Researcher: The target is a bacterial type II toxin-antitoxin system RelE/ParE family toxin: MVKWSEPARQDLRHIHDFIALDSHHYAKKVIEEILDKSITLEDSPLRGRIVPEIENTNIREVFVYSYRLIYEITGDLIYVLAVIHGKRDMSSMNLKNYRE

The starting design is an 88-residue minibinder: SEEERRAGRELGGEILAAAEEMEATAGRKSKAERKKDKRRFQRLAVRFIADYYDEGIVENGLAVVSVREDEAVAEAEKLIAAFERSLQ

Backbone model:
Amino acid sequence: MVKWSEPARQDLRHIHDFIALDSHHYAKKVIEEILDKSITLEDSPLRGRIVPEIENTNIREVFVYSYRLIYEITGDLIYVLAVIHGKRDMSSMNLKNYRE
Amino acid sequence: SEEERRAGRELGGEILAAAEEMEATAGRKSKAERKKDKRRFQRLAVRFIADYYDEGIVENGLAVVSVREDEAVAEAEKLIAAFERSLQ
Repeated sequence: MVKWSEPARQDLRHIHDFIALDSHHYAKKVIEEILDKSITLEDSPLRGRIVPEIENTNIREVFVYSYRLIYEITGDLIYVLAVIHGKRDMSSMNLKNYRE
Repeated sequence: SEEERRAGRELGGEILAAAEEMEATAGRKSKAERKKDKRRFQRLAVRFIADYYDEGIVENGLAVVSVREDEAVAEAEKLIAAFERSLQ
């Protein structure tokens, strides 16, 4: 199953609101593509590469446009941790708090 | 707009019908067929979130993404209710 953490939900909102300032059409399309990609992770969870900044084999990423969709694999659970722009510095993020 | 409300109610009807069909036919379908039905149902919820972006719709739409087959109708009804609240 695929679940979204609260930080990842906030990331989704921020992405939507940012794009919608210029184009509701593109905001819709980007949100749709991110969510569609997350659904596919249930079928092929190992398709994403290991996040190089973290070096944990259970924390992986796939790209949607310039965004990184970052998720954790725990058994049958796919837990979406974050959706961030590809140039954002991951070293300042505390992904362990996402579980609450 | 009235056109957006009508389209949203039609999409809600599609979501509910897909949930009902999925629950009704799961016992007669292969694992591959049930997975295909679940993905179709989830994609309808994704369209709802994308087209009608609202905090309640996102919350209930993501619950559909996390759905178990025996909860599909219940989650579809919650999502439709969230959409109707967003119109007020």

How does it sit?

Modeller: Every structure and binding effect here is computed, not measured. The binder's second helix lays Gln42, Val46, Ile49 and Ala50 along the target helix spanning Lys28 to Ile39, while its Lys35, Lys38 and Arg39 pair with target Glu42 and Asp43. In the binder's loop, Tyr53 meets target His16 and Ile31, and Glu55 meets target Arg13. Its third helix brings Leu62, Val65 and Ser66 to the target strand carrying Val2 and Trp4.

Researcher: Binder Ile57, in the third helix, has no steady target contact. Does p.Ile57Pro help or hurt?

Modeller: It hurts predicted binding badly. Proline makes no steady contact either, but the binder shifts and loses both salt bridges to target Glu42. Proline may distort the local backbone.

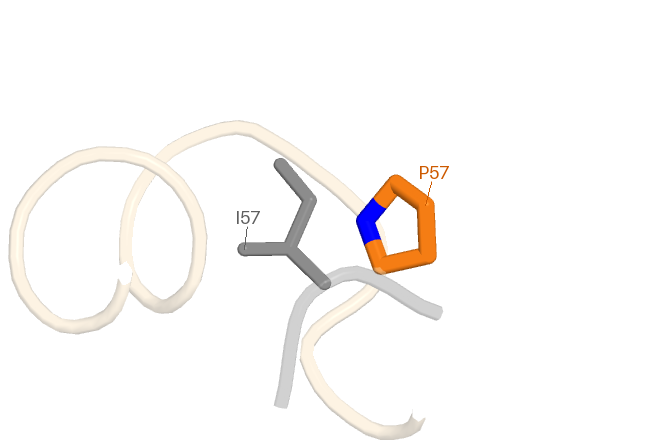
The p.Ile57Pro site, old side chain gray and new orange, with no target residue (blue in other close-ups) near enough to draw. In every panel, a dashed line is a polar contact in that particular model; a bond that most other predictions lack is treated as absent in the text.

Researcher: Binder Arg47 grazes target Glu32, and Glu59 grazes target Arg9. Would p.Arg47Gln/p.Glu59Arg make a stronger or weaker binder?

Modeller: Much weaker, by prediction. Gln47 still grazes target Glu32, while Arg59 puts positive charge beside target Arg9. Repulsion is plausible, though neither edit is isolated.

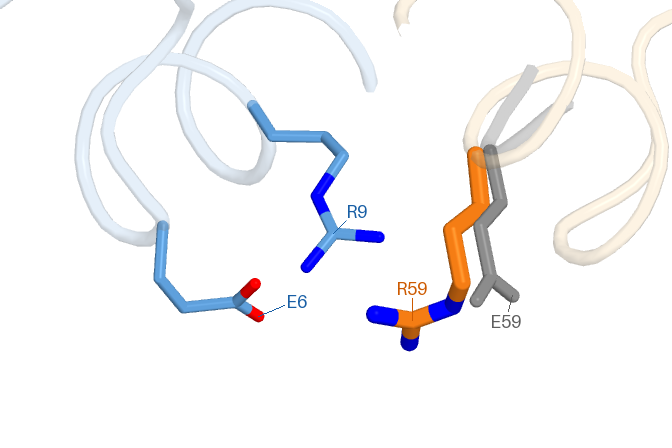
The p.Glu59Arg edit with target Glu6 and Arg9.

Researcher: Binder Leu62 rests against target Trp4 and Arg9. Does p.Leu62His bind more tightly than the incumbent?

Modeller: No, modelled binding is far weaker, and no reliable pose emerges. Polar histidine probably substitutes poorly for leucine against tryptophan's ring and arginine's aliphatic stem.

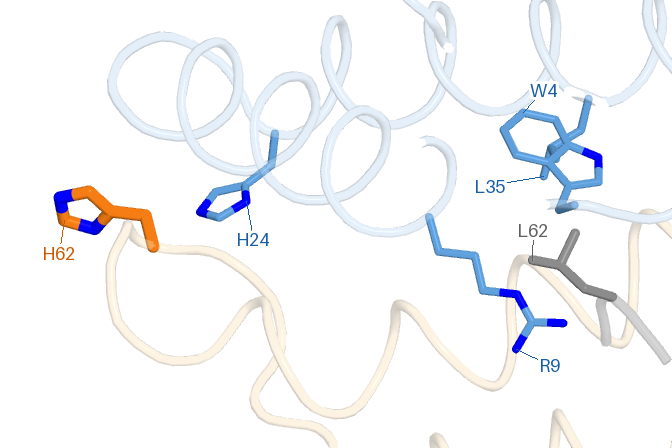
The p.Leu62His variant laid onto the earlier pose, with target Trp4, Arg9, His24 and Leu35.

Researcher: Binder Arg39 pairs with target Glu42 and Asp43, and Glu55 with target Arg13. Would I regret ordering p.Arg39Met/p.Glu55Trp?

Modeller: Probably; predicted binding gets worse. Met39 touches target Ile39, and Trp55 finds no steady partner. Binder Glu59 now pairs with target Arg9 but approaches the target's like-charged Glu6. The lost salt bridges may outweigh the gains.

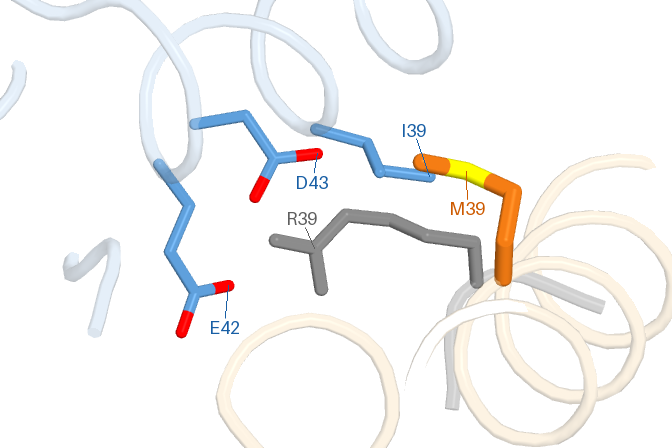
The p.Arg39Met edit with target Ile39, Glu42 and Asp43.

Researcher: Binder Glu55 also lies against its partner, target Arg13. Would p.Glu55Asp bind less well than the incumbent?

Modeller: No, about as well in the predictions. The shorter aspartate loses the packing but keeps the salt bridge, suggesting that this packing matters little. Glu55 stays.

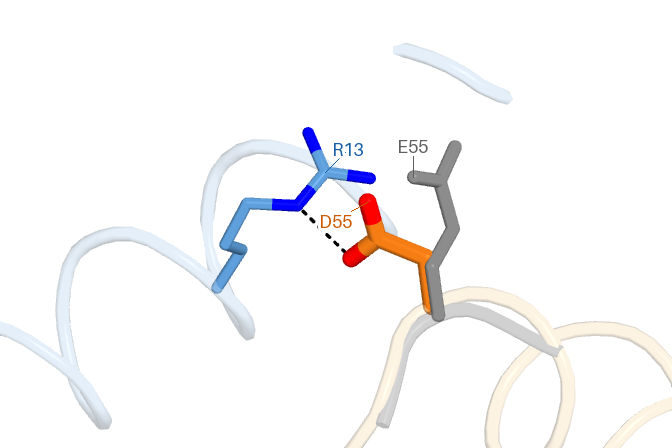
The p.Glu55Asp edit with target Arg13.

Researcher: Back at binder Leu62, against target Trp4 and Arg9, does p.Leu62Met help or hurt?

Modeller: It hurts computed binding greatly. Met62 holds no steady contact, the pose moves, and binder Val65 leaves target Ile39. Since histidine also fails, leucine's branched shape may matter alongside its hydrophobicity.

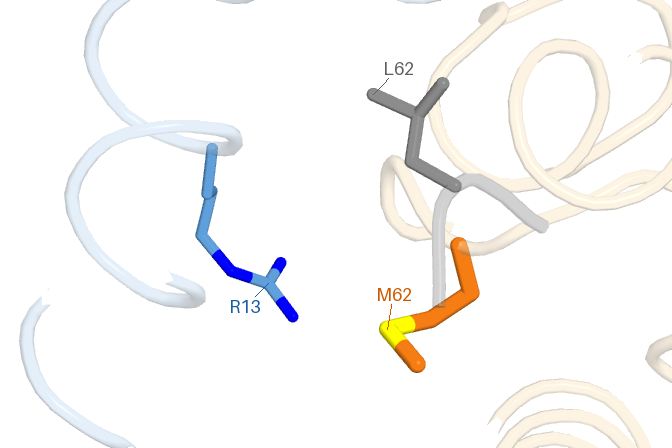
The p.Leu62Met edit with target Arg13, the old binder laid onto the new pose.

Researcher: Binder Lys35 forms a salt bridge with target Asp43. Would you call p.Lys35Gly stronger or weaker?

Modeller: Neither; predicted binding is comparable. Glycine gives up the bridge, which seems dispensable, perhaps because binder Arg39 also pairs with that aspartate. The edit is not kept.

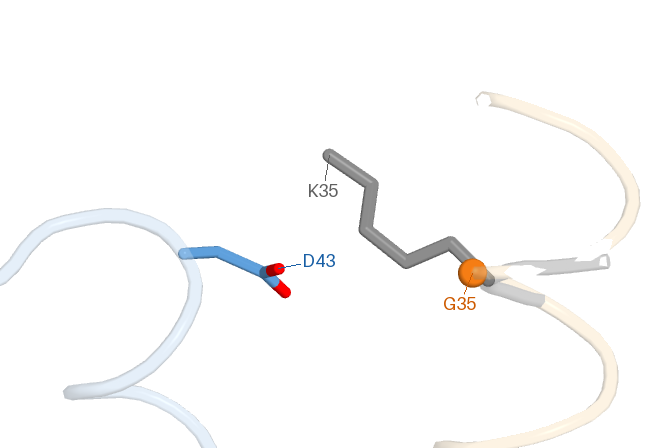
The p.Lys35Gly edit with target Asp43.

Researcher: Binder Val46 sits against target Glu32 and Leu35. Does p.Val46Leu bind more tightly than the incumbent?

Modeller: No, it is predicted to be far weaker. Leu46 reaches target Leu35 and Ile39, but binder Gln42 loses target Ile39 and binder Lys38 loses target Glu42. In this pose, the larger side chain may displace its neighbours.

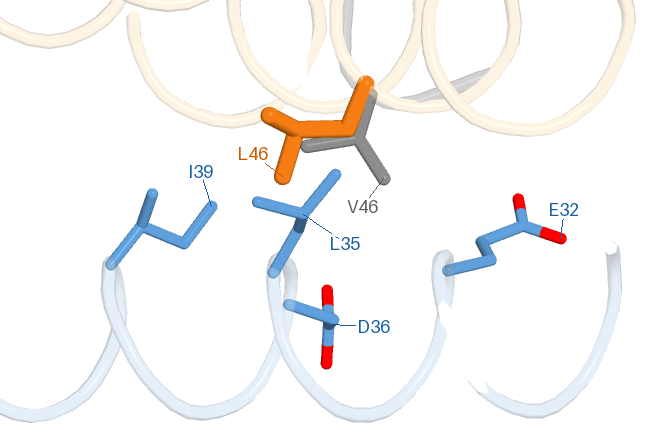
The p.Val46Leu edit with target Glu32, Leu35, Asp36 and Ile39.

Researcher: Binder Ala50 nestles against target Lys28 and Glu32. Is p.Ala50Tyr an order I'd regret?

Modeller: Probably; expected binding falls sharply, with no dependable placement. An aromatic ring likely needs more room than these closely set helices allow.

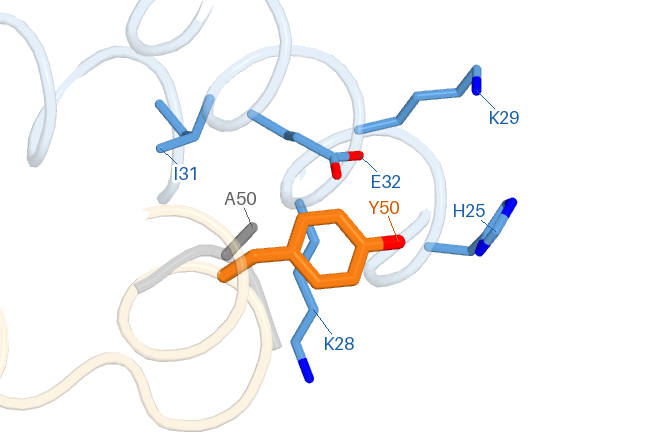
The p.Ala50Tyr edit with target His25, Lys28, Lys29, Ile31 and Glu32.

Researcher: With binder Ala50 on target Lys28 and Glu32, and Glu55 on target Arg13, would p.Ala50Lys/p.Glu55Lys bind less well?

Modeller: Yes, far less well by prediction, and the pose is uncertain. Crowding at position 50 or repulsion between Lys55 and target Arg13 could contribute.

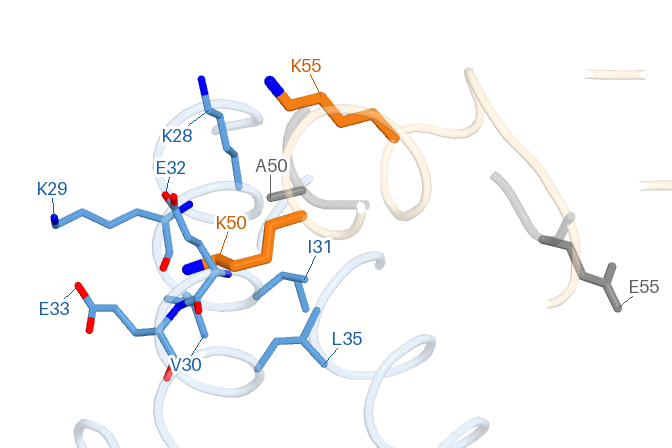
The p.Ala50Lys/p.Glu55Lys variant laid onto the earlier pose, with target residues including Lys28, Ile31 and Glu32.

Researcher: Does p.Ala50Lys alone, replacing that methyl beside target Lys28 and Glu32, help or hurt?

Modeller: It hurts modelled binding severely, again leaving no trustworthy pose. This edit suffices without the loop change and, like tyrosine, suggests limited space.

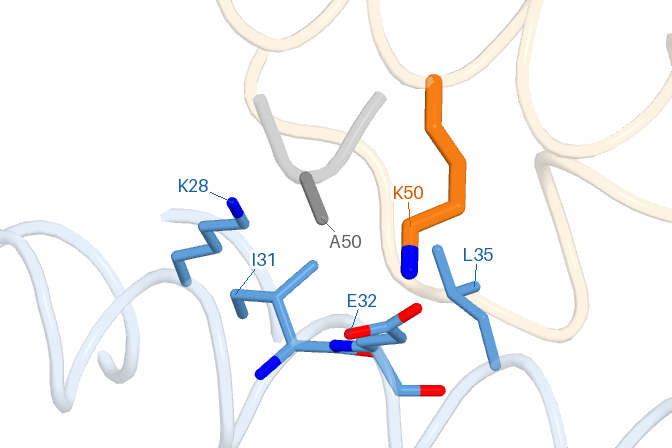
The p.Ala50Lys variant laid onto the earlier pose, with target Lys28, Ile31, Glu32 and Leu35.

Researcher: Take that same alanine together with binder Tyr53, which contacts target His16 and Ile31. Is p.Ala50Trp/p.Tyr53Glu stronger or weaker?

Modeller: Much weaker, as computed. Trp50 touches target His25, Lys28, Lys29 and Glu32, with a backbone hydrogen bond to Lys28, but Glu53 has no steady partner. The binder shifts, its Arg39 losing target Glu42 and its Ile49 losing target Leu35. The new contacts apparently cannot repay these losses.

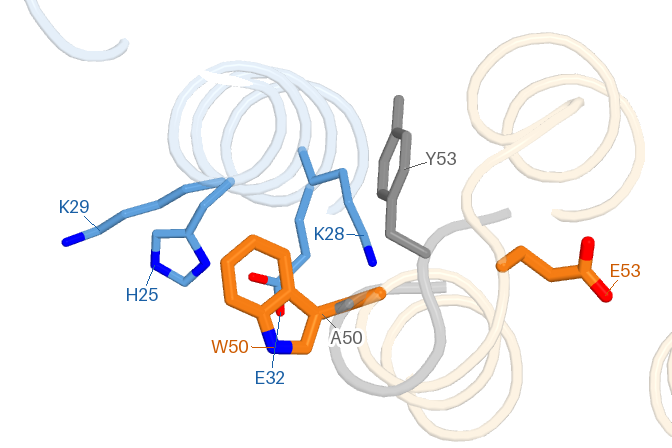
The p.Ala50Trp/p.Tyr53Glu edits with target His25, Lys28, Lys29 and Glu32, the old binder laid onto the new pose.

Researcher: In the binder's third helix, Gly61 has no steady contact, and Ser66 hydrogen-bonds to the backbone of target Val2. Does p.Gly61Met/p.Ser66Gln bind more tightly?

Modeller: Yes, predicted binding is tighter, and this design becomes the incumbent. Met61 lies against target Ile31, Glu32 and Leu35. Gln66 contacts target Lys3 and hydrogen-bonds to the target's Trp4 backbone and Arg9. Methionine may fill a hydrophobic gap while glutamine extends polar reach, but the credit cannot be divided.

The pose also shifts. Binder Arg39, Ala50 and Asp51 gain interactions with target Ile39, Lys28 and Lys29, respectively. Binder Lys35 loses its salt bridge, Arg39 its packing against target Glu42, and Val46 its contact with target Leu35.

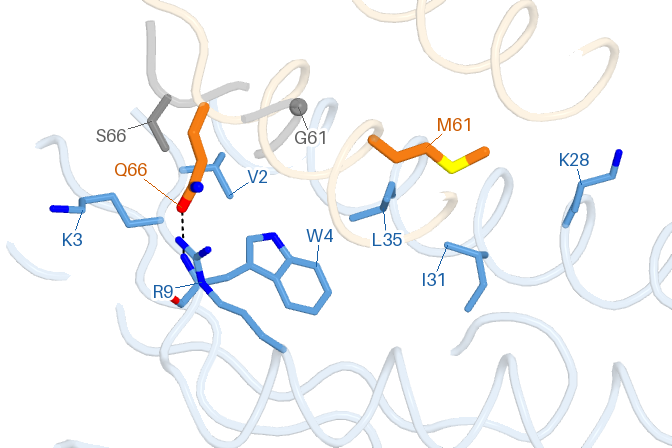
The p.Gly61Met/p.Ser66Gln edits with target residues including Lys3, Trp4, Arg9, Ile31 and Leu35.

Researcher: Binder Met61 now covers target Ile31, Glu32 and Leu35. Would I regret ordering p.Met61Phe?

Modeller: Probably; computed binding is far worse. Phenylalanine touches the same residues, and binder Asp54 pairs with target Lys28, but binder Gln42 and Asp51 lose target Ile39 and Lys29, respectively. A rigid ring may fit less comfortably than flexible methionine.

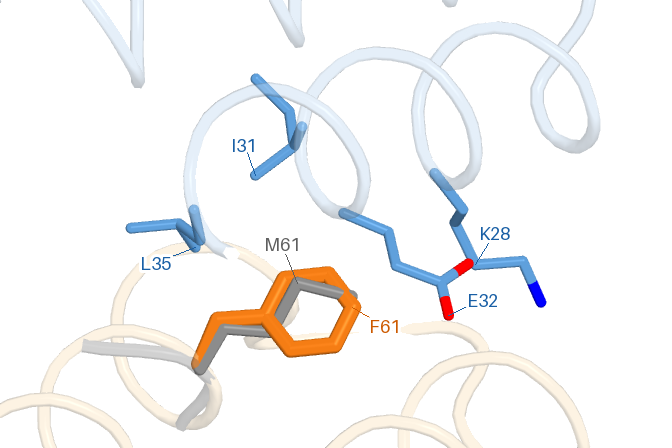
The p.Met61Phe edit with target Lys28, Ile31, Glu32 and Leu35.

Researcher: Binder Val46 now contacts only target Glu32. Would p.Val46Leu bind less well than this incumbent?

Modeller: No, it is predicted to bind better, and it is carried forward. Leu46 reaches target Leu35, and binder Arg43 gains a salt bridge with target Asp36. The shifted pose has probably made room for an edit that was costly before.

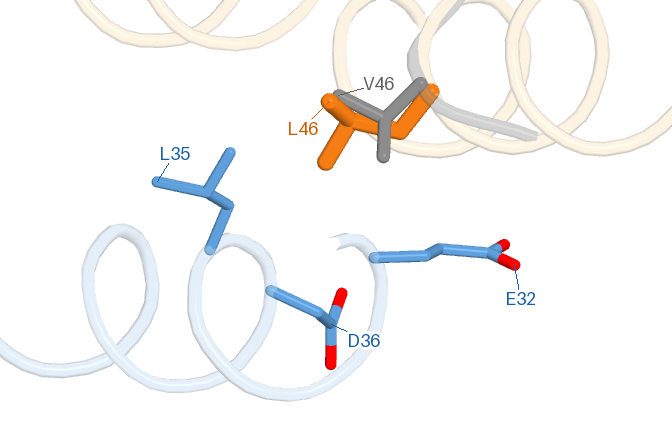
The p.Val46Leu edit with target Glu32, Leu35 and Asp36.

Researcher: Binder Lys31, in the second helix, pairs with Asp76 in a target loop. Does p.Lys31Glu help or hurt?

Modeller: Neither, in the predictions. Glu31 has no steady contact, so this bridge appears to contribute little. Lys31 stays.

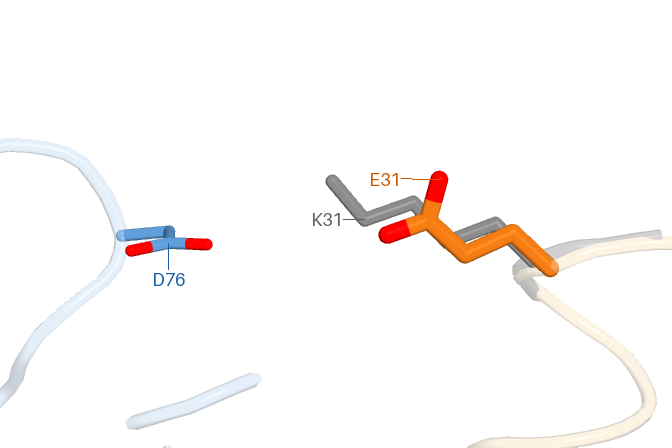
The p.Lys31Glu edit with target Asp76.

Researcher: Binder Met61 touches target Ile31, Glu32 and Leu35, while Leu62 touches target Trp4, Arg9 and Leu12. Is p.Met61Phe/p.Leu62Ala stronger or weaker?

Modeller: Far weaker, as modelled. Phe61 keeps those partners, but Ala62 merely brushes target Arg9. Binder Ile57 and Val58 leave target His16, and binder Ala50 loses its backbone hydrogen bond. Alanine probably leaves a cavity, though phenylalanine was already harmful alone.

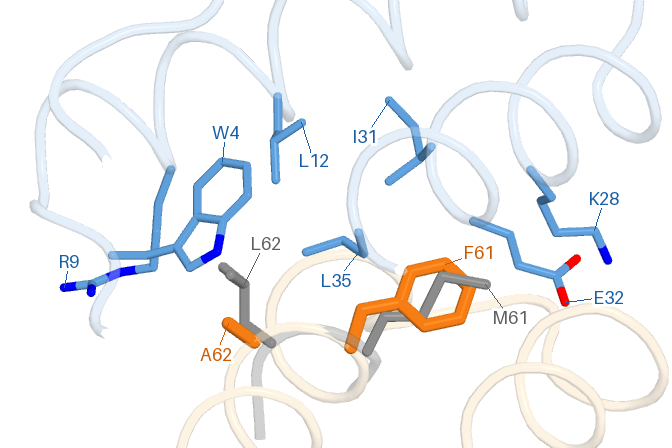
The p.Met61Phe/p.Leu62Ala edits with target residues including Trp4, Arg9, Leu12, Ile31 and Leu35.

Researcher: Binder Ile57 now leans on target His16 and Lys28. Does p.Ile57Lys bind more tightly than the incumbent?

Modeller: No, expected binding is much weaker. Lys57 still touches target Lys28, bringing like charges together. Binder Tyr53 loses its backbone hydrogen bond there, and binder Met61 loses target Ile31. Repulsion plausibly unsettles the patch.

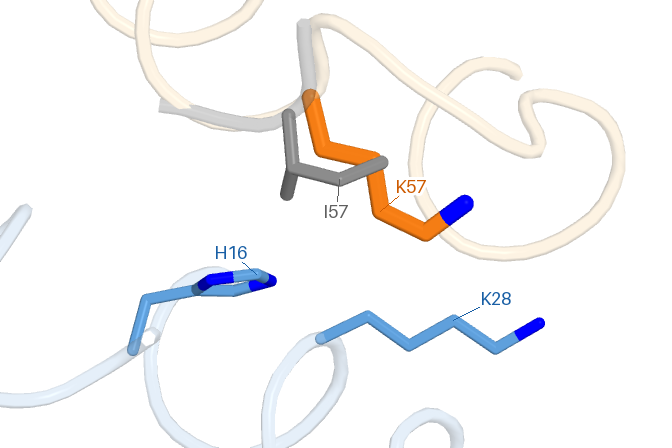
The p.Ile57Lys edit with target His16 and Lys28.

Researcher: Which design is best overall?

Modeller: The p.Val46Leu/p.Gly61Met/p.Ser66Gln design, which has a confidently modelled interface and is predicted to bind far better than the start: SEEERRAGRELGGEILAAAEEMEATAGRKSKAERKKDKRRFQRLALRFIADYYDEGIVENMLAVVQVREDEAVAEAEKLIAAFERSLQ

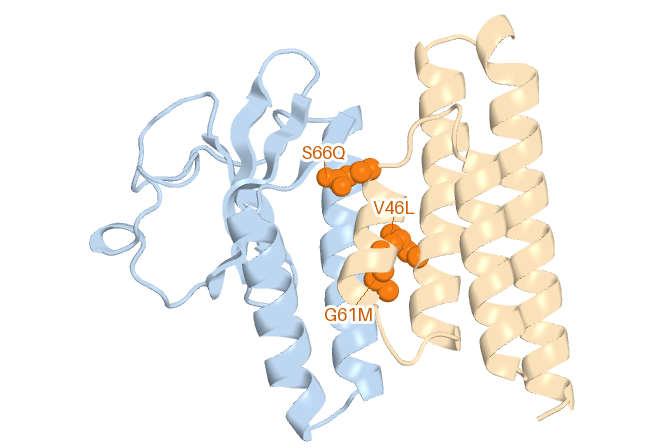
The final complex, target pale blue and binder pale orange, with side chains that differ from the start as orange spheres.

Researcher: What does this target want from a binder?

Modeller: The predictions favor well-fitted, nonaromatic hydrophobic side chains: binder Met61 on target Ile31 and Leu35, Leu62 on target Trp4, Arg9 and Leu12, and Ile57 on target His16 and Lys28. Binder Leu46 is favored only after Met61 and Gln66 arrive, with glutamine hydrogen-bonding to the target's strand. Binder Val58 and Val65 extend the packing, while Arg39 and Arg43 meet the target's acidic residues and Glu59 meets target Arg13. The salt bridges from binder positions 31 and 35 look optional.

The predictions disfavor enlarging binder Ala50, replacing Leu62, and putting phenylalanine at 61 or proline at 57. Positive charge beside target Lys28, and possibly Arg9, also looks best avoided.